The surface covered by the antibody lies on a RpiR family transcriptional regulator from Ligilactobacillus saerimneri, and it combines small, greasy and charged patches. One part is a helical stretch, I40 together with D51, A52, S53, T55, R56, K59 and S60, with S50 in the loop just before it. The other is the segment A15, G16, M17, R18, P19 and T20, where M17 and R18 sit in a loop. R18, R56 and K59 carry positive charge, D51 carries negative charge, and A52 and G16 offer little side chain of their own. Structures and binding outcomes throughout were computed, not measured at the bench, so whether any of these designs really binds is unknown.

The target sequence was: MNDQNIINVIYSKLAGMRPTDQKIAQVLLEDPTRAVDFTISQLARLATVSDASVTRFCKSLALTGFHQLKIELAKAANDQTNYYQQVNADNIQKSIG

The starting Fv, numbered sequentially along each chain, was: VH: QVQLVQSGAEVKKPGSSVKVSCKASGYTFTDFEMHWVRQAPGQGLEWMGWIFPLFDETQYNEKFKGRVTITADKSTSTAYMELSSLRSEDTAVYYCARIDDGDEYWGQGTTVTVSS VL: DIQMTQSPSSLSASVGDRVTITCKASQNISKFLAWYQQKPGKAPKSLISSASKLISGVPSRFSGSGSGTDFTLTISSLQPEDFATYFCQQDYSDAITFGQGTKVEIK

Predicted starting complex, target first:
């Protein structure tokens, strides 16, 4: 699987994020497969932030905005499904490529 | 090319209001925060607040809350800052700015002079 | 609000000198600090973002470093065009704040 998908990028940056960005990231990381279906307002409400904050979060990840984030989440959801299936089967493999 | 063009200099009496405009071009106006920053003569920079035009959402520096109103007109790609109940210490150059990580643009500044 | 304190308030240096300006935040702001240059009568110009990321088009003699609360802007070899006032700025919180400025004068 691709170690550089957006979920892995969010994990790697989480500790260094602004507090508002961390709130958004935590919502996305709690259920990455369901995050694909969020609207911007649903994500903002769940994270207890404004819609503008979600847009700023996306730009902090070098994305153009929420639409591109949803595309990257959709890509990662396919990767996460394969990753979770592999982890459950093997219980050891951490290398992802 | 990104440009931020501000309205001209203003001379105001104490107790009045001023409204400064900032017309943006060369980018999608609604996609970015527009900030207002002022600088009194010989002093440092002071952030006043921002607007995100897509959502018409604002945040204000608490020092100015109650006296500052930031608005945007999406149809003209123009942001506005209105400061009311002017005092002599409000004499400053007022800037609009698109402040992004590594990609910043500033207006030319608008001098507002508050004198009796 | 997060207070940003710069040192020194002003300095005088010769062309070719190494100049160091510091900025201290009142709380941990991670790497969310920018440096600006401002010349008289002009709008500020961004030099450094994210504590150490050099802005495109800025000469490589400018560098930034720092962690948590303590940040440094360095000009490795001062040039005549570097005569200006320098500001730090945090955007860790939603309420942006600036340092009070450091005026660099050439002897």
């Amino acid at each position: 699987m691709n170690d550089q998908n957006i979920i892995n990028v969010i994990y790697s940056k989480l500790a260094g994020m602004r507090p508002t960005d961390q709130k958004i990231a935590q919502v996305l990381l709690e259920d990455p497969t369901r995050a694909v279906d969020f609207t911007i307002s649903q994500l903002a409400r769940l994270a207890t932030v404004s819609d503008a904050s979600v847009t700023r979060f996306c730009k902090s990840l070098a994305l153009t905005g929420f639409h591109q984030l949803k595309i990257e989440l959709a890509k990662a959801a396919n990767d996460q499904t394969n990753y979770y299936q592999q982890v459950n089967a093997d219980n050891i493999q951490k290398s992802i490529g | 090319q990104v440009q931020l063009v501000q309205s001209g200099a203003e001379v105001k009496k104490p107790g009045s209001s001023v409204k400064v405009s900032c017309k943006a071009s060369g980018y999608t106006f609604t996609d970015f925060e527009m900030h207002w920053v002022r600088q009194a003569p010989g002093q440092g920079l002071e952030w006043m607040g921002w607007i995100f035009p897509l959502f018409d959402e604002t945040q204000y520096n608490e020092k100015f809350k109650g006296r500052v109103t930031i608005t945007a007109d999406k149809s003209t790609s123009t942001a506005y800052m209105e400061l009311s109940s002017l005092r002599s210490e409000d004499t400053a150059v007022y800037y609009c700015a698109r402040i992004d990580d590594g990609d910043e643009y500033w207006g030319q500044g608008t001098t507002v002079t508050v004198s009796s | 609000d997060i207070q940003m304190t710069q040192s020194p308030s002003s300095l005088s240096a010769s062309v070719g000198d190494r100049v160091t300006i510091t900025c201290k935040a009142s709380q941990n702001i991670s790497k969310f600090l920018a440096w600006y240059q401002q010349k008289p009568g002009k709008a500020p110009k961004s030099l450094i973002s994210s504590a150490s990321k050099l802005i495109s088009g800025v000469p490589s003699r400018f560098s930034g470093s720092g962690s948590g609360t303590d940040f440094t802007l360095t000009i490795s070899s001062l040039q005549p065009e570097d005569f200006a006032t320098y500001f730090c700025q945090q955007d860790y919180s939603d309420a942006i704040t600036f340092g009070q400025g450091t005026k660099v004068e050439i002897k």

In the starting model VH lay mainly over the helical stretch. D31 made a backbone H-bond to K59, E33 a salt bridge with R56, and W50, F52 and F55 packed around A52, while E57 bonded to S50 and to the backbone of A52 despite lying close to the like-charged D51. VL covered the other segment: F32 packed against G16, M17 and R18, D91 held R18 by a salt bridge and a backbone H-bond, and Y92 lay against P19. This design was the first parent, and each round's substitutions were made on the best design so far.

The first round combined VH W50->L with VL Y92->W. According to the prediction, the W50->L/Y92->W variant bound the target worse than the parent, which was kept. In the parent, VH W50 packed on A52 and VL Y92 on P19; the variant could not be placed reliably, so its new contacts are unknown. Leucine offers less surface than tryptophan for covering A52, which may have contributed, but the two changes cannot be separated.

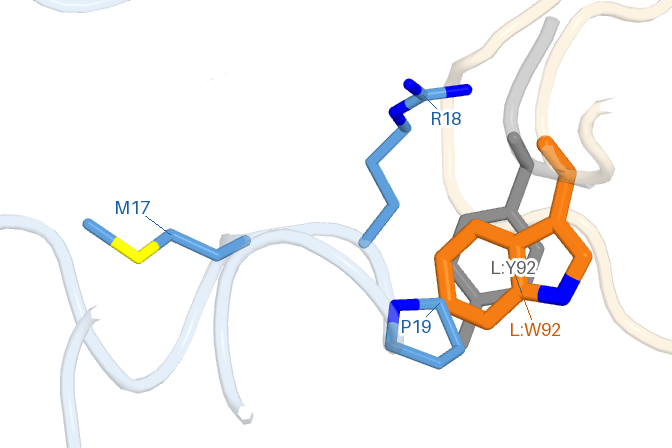
VL Y92->W, with the old side chain in gray, the new one in orange and target residues M17, R18 and P19 in blue. Each close-up shows one of several predicted models, with close polar atoms joined by dashes; the description keeps to bonds found in a majority of the models.

The second round took three VH positions to leucine: D31->L/F52->L/E57->L. So, this variant versus the parent: it was predicted to bind much more weakly, and the parent stayed. D31 had supplied the backbone H-bond to K59, F52 had packed on A52 and T55, and E57 had bonded to S50 and to the backbone of A52. No trustworthy placement came out for the variant. A leucine side chain cannot form hydrogen bonds, so the loss of E57's polar contacts is a likely part of the cost, though the share of each substitution is unknown.

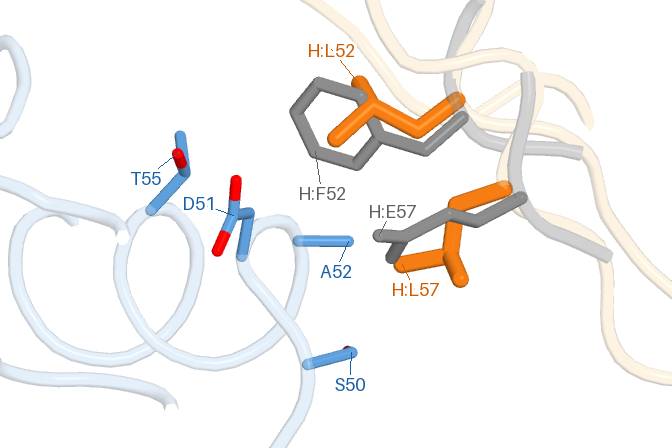
VH E57->L and F52->L, with the variant laid onto the earlier design's pose, near target residues S50, D51, A52 and T55.

The third round changed a single CDR-H2 residue, VH F52->Q. According to the prediction, F52->Q made the binder better at holding the target, and it became the new parent. F52 had packed on A52 and T55, whereas Q52 packed on A52 alone. The gain therefore did not come from more contact; perhaps a polar side chain simply suited this position better than an exposed aromatic ring.

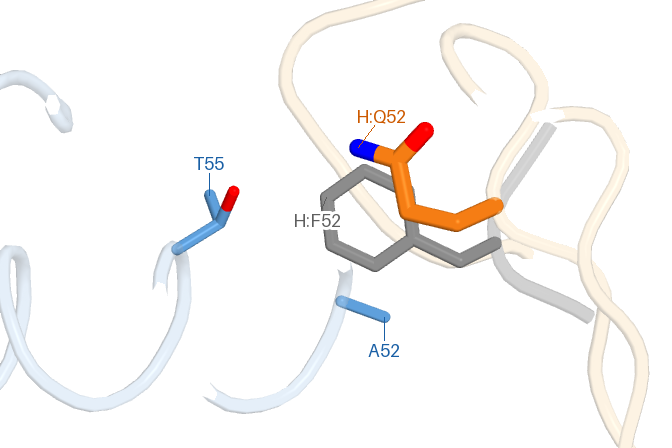
VH F52->Q beside target residues A52 and T55.

The fourth round paired two VL substitutions, F32->G/Y92->E. For the binder in complex with the target, this was predicted to be a strongly affinity-reducing change, and it was dropped. F32 had packed on M17 and R18, and Y92 on P19. The variant had no dependable pose, but glycine has no side chain with which to cover M17 and R18, and glutamate replaces an aromatic ring with a charged group beside P19. Either could have hurt, and the round does not say which did.

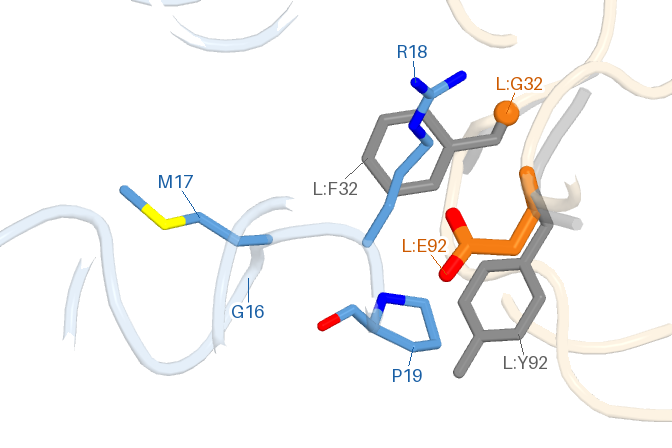
VL Y92->E and F32->G, with the variant laid onto the earlier design's pose, near target residues G16, M17, R18 and P19.

The fifth round joined VH L54->M to VL S30->N. According to the prediction, the L54->M/S30->N variant bound the target better than the parent, and both substitutions were carried forward. Residue 54, in CDR-H2, had no lasting contact with the target before or after. In CDR-L1, S30 had only grazed G16, while N30 came lightly against A15, G16 and M17. The longer polar side chain may have helped by reaching more of this segment, but the contacts were slight and the pair was not split.

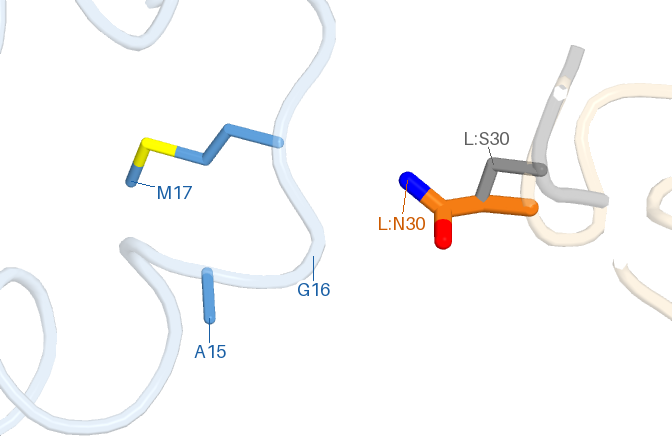
VL S30->N near target residues A15, G16 and M17.

The sixth round shortened one acidic side chain in CDR-H3, VH E104->D. So, the E104->D variant versus the parent: they were predicted to bind about the same, and the parent was left unchanged. Neither E104 nor D104 made a steady contact with the target, and the negative charge was preserved, which fits the flat result.

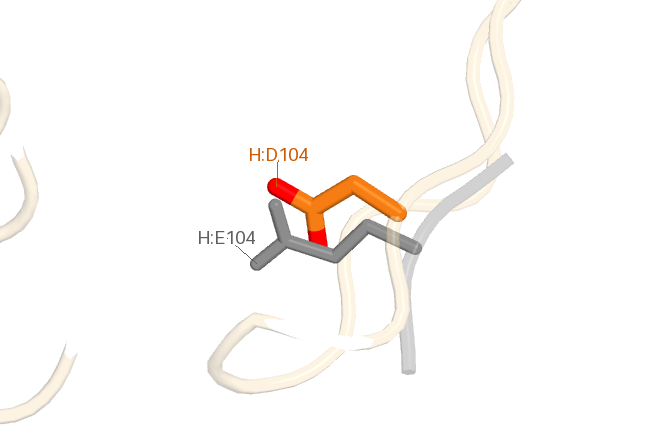
VH E104->D, with no target residue close enough to be drawn.

The seventh round combined VH E57->Y with VL Y92->V. According to the prediction, E57->Y/Y92->V made the binder far worse at holding the target, and the parent stood. By now E57 bonded to the backbone of D51 and A52, while also packing on D51 with its like charge close by. Y92 packed on R18 and P19. The modelled variant had no settled position to read contacts from. Removing the charge near D51 did not rescue it, and valine's smaller, non-aromatic side chain may have covered R18 and P19 less well; the two effects remain entangled.

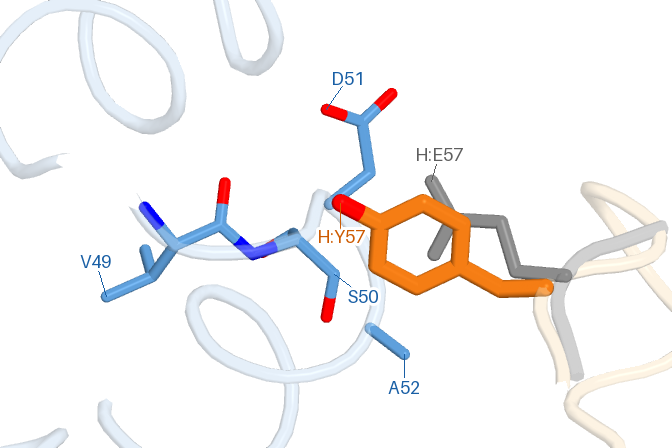
VH E57->Y, with the variant laid onto the earlier design's pose, near target residues V49, S50, D51 and A52.

The eighth round placed two substitutions around R18, VL F32->K/D91->G. For the binder in complex with the target, the variant was predicted to be a strongly affinity-reducing change, and it was not adopted. F32 had packed on G16, M17 and R18; K32 kept only R18. G91 retained the backbone H-bond to R18 but lost the salt bridge. Y92 gained a backbone H-bond to R18 and D94 a salt bridge with it, while VH D31 lost its bond to K59. Putting a positive lysine against a positive arginine, and removing an acid that had balanced that arginine, probably outweighed the gains.

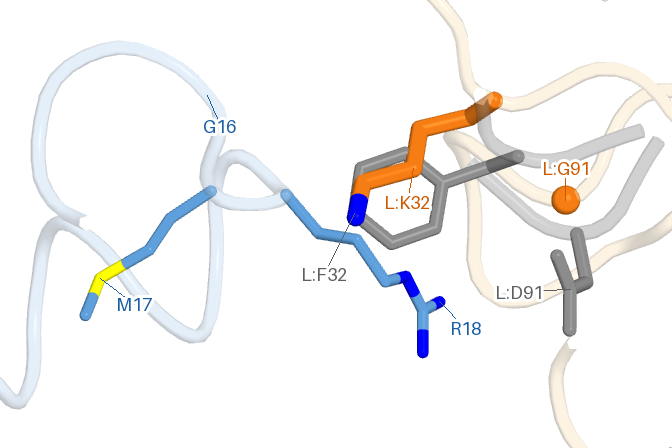
VL F32->K and D91->G around target residues G16, M17 and R18.

The ninth round changed one acidic residue on each chain, VH E33->L and VL D91->T. According to the prediction, the E33->L/D91->T variant bound the target worse than the parent, so the parent remained in place. E33 had packed on R56 and formed a salt bridge with it, and D91 had held R18 through a salt bridge and a backbone H-bond. In the variant, L33 packed on G16 and M17, and T91 merely brushed P19. The whole binder had shifted to a different pose, so the contacts cannot be compared one for one. Losing two acids that had each paired with an arginine is a plausible reason for the move.

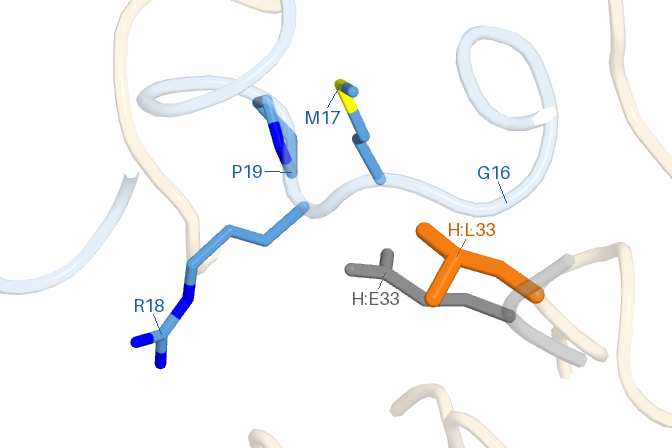
VH E33->L, with the old binder laid onto the new pose, near target residues G16, M17, R18 and P19.

The tenth round brought together VH D101->Q, VH E104->D and VL F32->H. So, this variant versus the parent: it was predicted to bind more tightly, and all three substitutions entered the new parent. Q101 packed on S60, where D101 had no steady contact. H32 gave up the packing on G16 and M17 but kept R18 and added an H-bond to the backbone of G16. N30 also bonded to the backbone of G16, and E57 moved away from D51, bonding to S50 and packing on A52. D104 still had no steady contact. The new polar contacts and the relief of like charge at D51 may both have helped, but no single substitution can be credited.

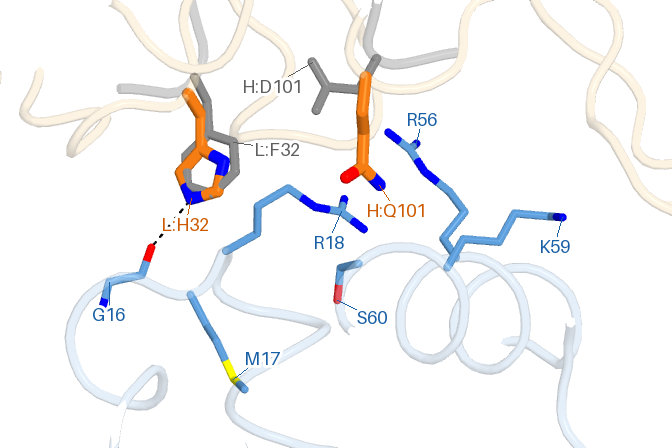
VL F32->H and VH D101->Q, with target residues G16, M17, R18, R56, K59 and S60.

The eleventh round altered three acidic residues, VH D31->Y/D100->K and VL D94->Q. According to the prediction, the combination made the binder far worse at holding the target, and it was set aside. D31 had made its backbone H-bond to K59, D100 had lain just within reach of K59, and D94 had formed salt bridges with R18 and R56. The variant's placement was too uncertain to interpret. A new lysine facing K59 and the loss of an acid between two arginines both run against the charge of this surface, which probably contributed.

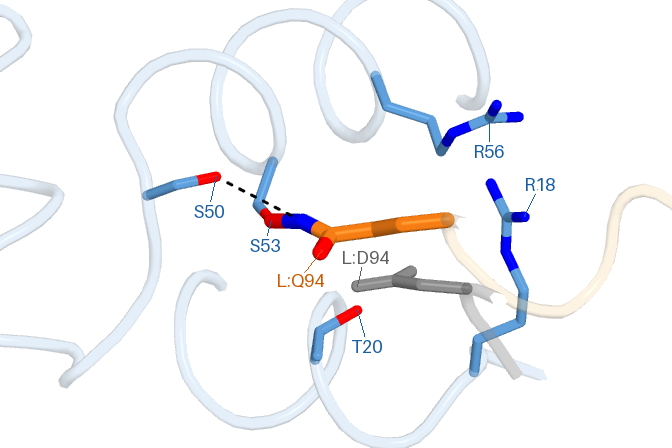
VL D94->Q near target residues R18, T20, S50, S53 and R56.

The twelfth round paired two VL substitutions in CDR-L3, Y92->F/D94->T. For the binder in complex with the target, this was predicted to be an affinity-reducing change, and the parent was retained. F92 packed on R18 and P19 just as Y92 had. T94 packed on R56 but lost the salt bridges with R18 and R56. Since the aromatic contact survived, the missing charge at position 94 is the likelier cause, although the two were not tested apart.

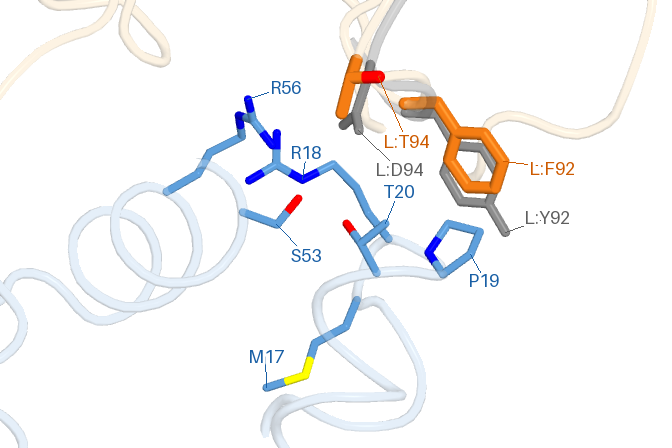
VL Y92->F and D94->T, with target residues M17, R18, P19, T20, S53 and R56.

The thirteenth round changed two VH aspartates near K59, D31->T/D100->R. According to the prediction, the D31->T/D100->R variant bound the target far worse than the parent, which was kept. D31 had given the backbone H-bond to K59, and D100 had sat at the margin of the same lysine. No firm pose emerged for the variant. Bringing a positive arginine towards K59 in place of a negative aspartate would be expected to cause repulsion, though the share owed to D31->T is unknown.

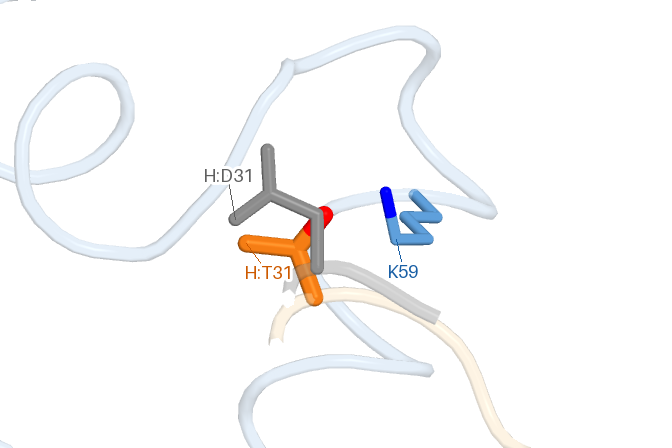
VH D31->T, with the variant laid onto the earlier design's pose, near target residue K59.

The fourteenth round combined VH F55->Y with VL Y92->G/D94->E. So, this variant versus the parent: it was predicted to bind much more weakly, and nothing was carried forward. Y55 kept the packing on I40, D51 and A52 and even added an H-bond to T55. G92, however, only skimmed R18, P19 and T20, and E94 exchanged its salt bridges with R18 and R56 for H-bonds to S50 and S53. Elsewhere, VH F32 lost its packing on K59, E33 lost its salt bridge with R56, and E57 returned to the neighbourhood of D51. The lost arginine pairings and the missing aromatic ring at position 92 are the plainest candidates.

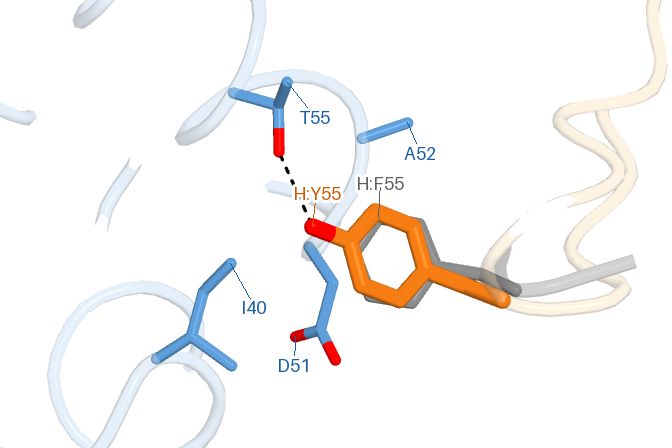
VH F55->Y against target residues I40, D51, A52 and T55.

The fifteenth round joined VH D31->Y to VL D91->A/Y92->F. According to the prediction, the three together made the binder far worse at holding the target, and the parent was unchanged. Yet most contacts persisted: Y31 kept the backbone H-bond to K59, F92 still packed on R18 and P19, and A91 touched R18 as lightly as D91 had. Only E57's packing on A52 disappeared. The contacts do not account for so large a drop; the removal of two negative charges near a positive surface may have mattered.

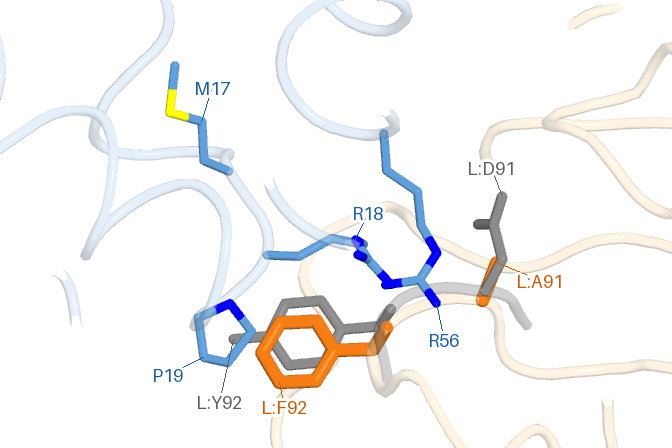
VL Y92->F and D91->A near target residues M17, R18, P19 and R56.

The sixteenth round combined VH I99->L with VL I96->P, one in CDR-H3 and the other in CDR-L3. For the binder in complex with the target, the variant was predicted to be an affinity-enhancing change, and both substitutions were kept. Neither position touched the target steadily before or after, so the contacts offer no explanation. An indirect effect on the shape of the loops is possible, but nothing here demonstrates it.

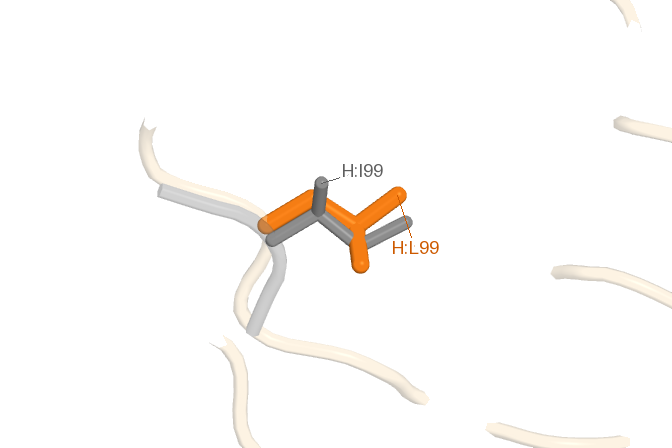
VH I99->L, with no target residue close enough to be drawn.

That parent was the best design overall, and it was predicted to bind far better than the starting Fv. It differed by VH F52->Q, L54->M, I99->L, D101->Q and E104->D, and by VL S30->N, F32->H and I96->P.

The final sequence was: VH: QVQLVQSGAEVKKPGSSVKVSCKASGYTFTDFEMHWVRQAPGQGLEWMGWIQPMFDETQYNEKFKGRVTITADKSTSTAYMELSSLRSEDTAVYYCARLDQGDDYWGQGTTVTVSS VL: DIQMTQSPSSLSASVGDRVTITCKASQNINKHLAWYQQKPGKAPKSLISSASKLISGVPSRFSGSGSGTDFTLTISSLQPEDFATYFCQQDYSDAPTFGQGTKVEIK

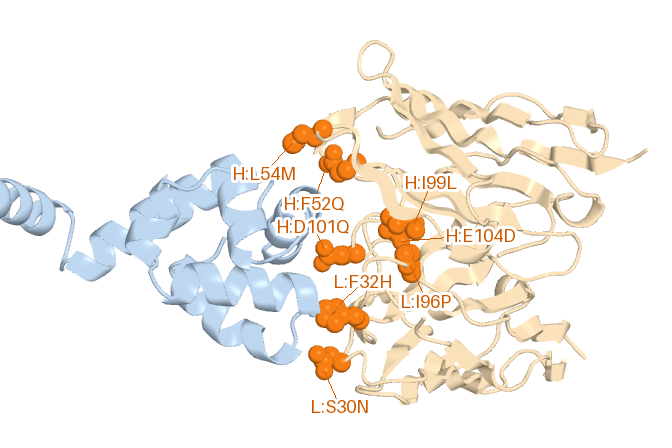
The whole final complex, with the target in pale blue, the binder in pale orange and the side chains that differ from the start as orange spheres.

Taken together, the predictions favored a binder that met this target's positive charges with acids. VH E33 paired with R56, and VL D94 with R18 and R56; every round that replaced either residue was predicted to be worse, D94->E included, so the length of the side chain may matter as well as its charge. VL D91 belongs with them, as glycine, threonine and alanine all appeared in losing combinations. VH D31 and D100 sat near K59, and the rounds that changed them fared badly too, with lysine or arginine at position 100 the clearest thing to avoid. All these substitutions came in company, so the lessons are probable rather than proven.

Around A52, the predictions favored keeping the broad aromatic surfaces of VH W50 and F55, though each was changed only once and never alone. VH Q52 has firmer support, since F52->Q improved the prediction by itself. VH E57 was best left as glutamate, which could bond to S50 and the backbone of A52; leucine and tyrosine both occurred in strongly losing variants. Over the segment from G16 to P19, VL N30 and H32 offered polar side chains that could bond to the backbone of G16, whereas glycine or lysine at position 32 accompanied large predicted losses. At VL Y92, an aromatic ring kept the packing on R18 and P19, but no replacement, phenylalanine and tryptophan included, came with a gain, so tyrosine remains the safest choice. Finally, the result at VH I99 and VL I96 is a reminder that positions without target contacts can accompany a predicted improvement that the interface alone does not explain.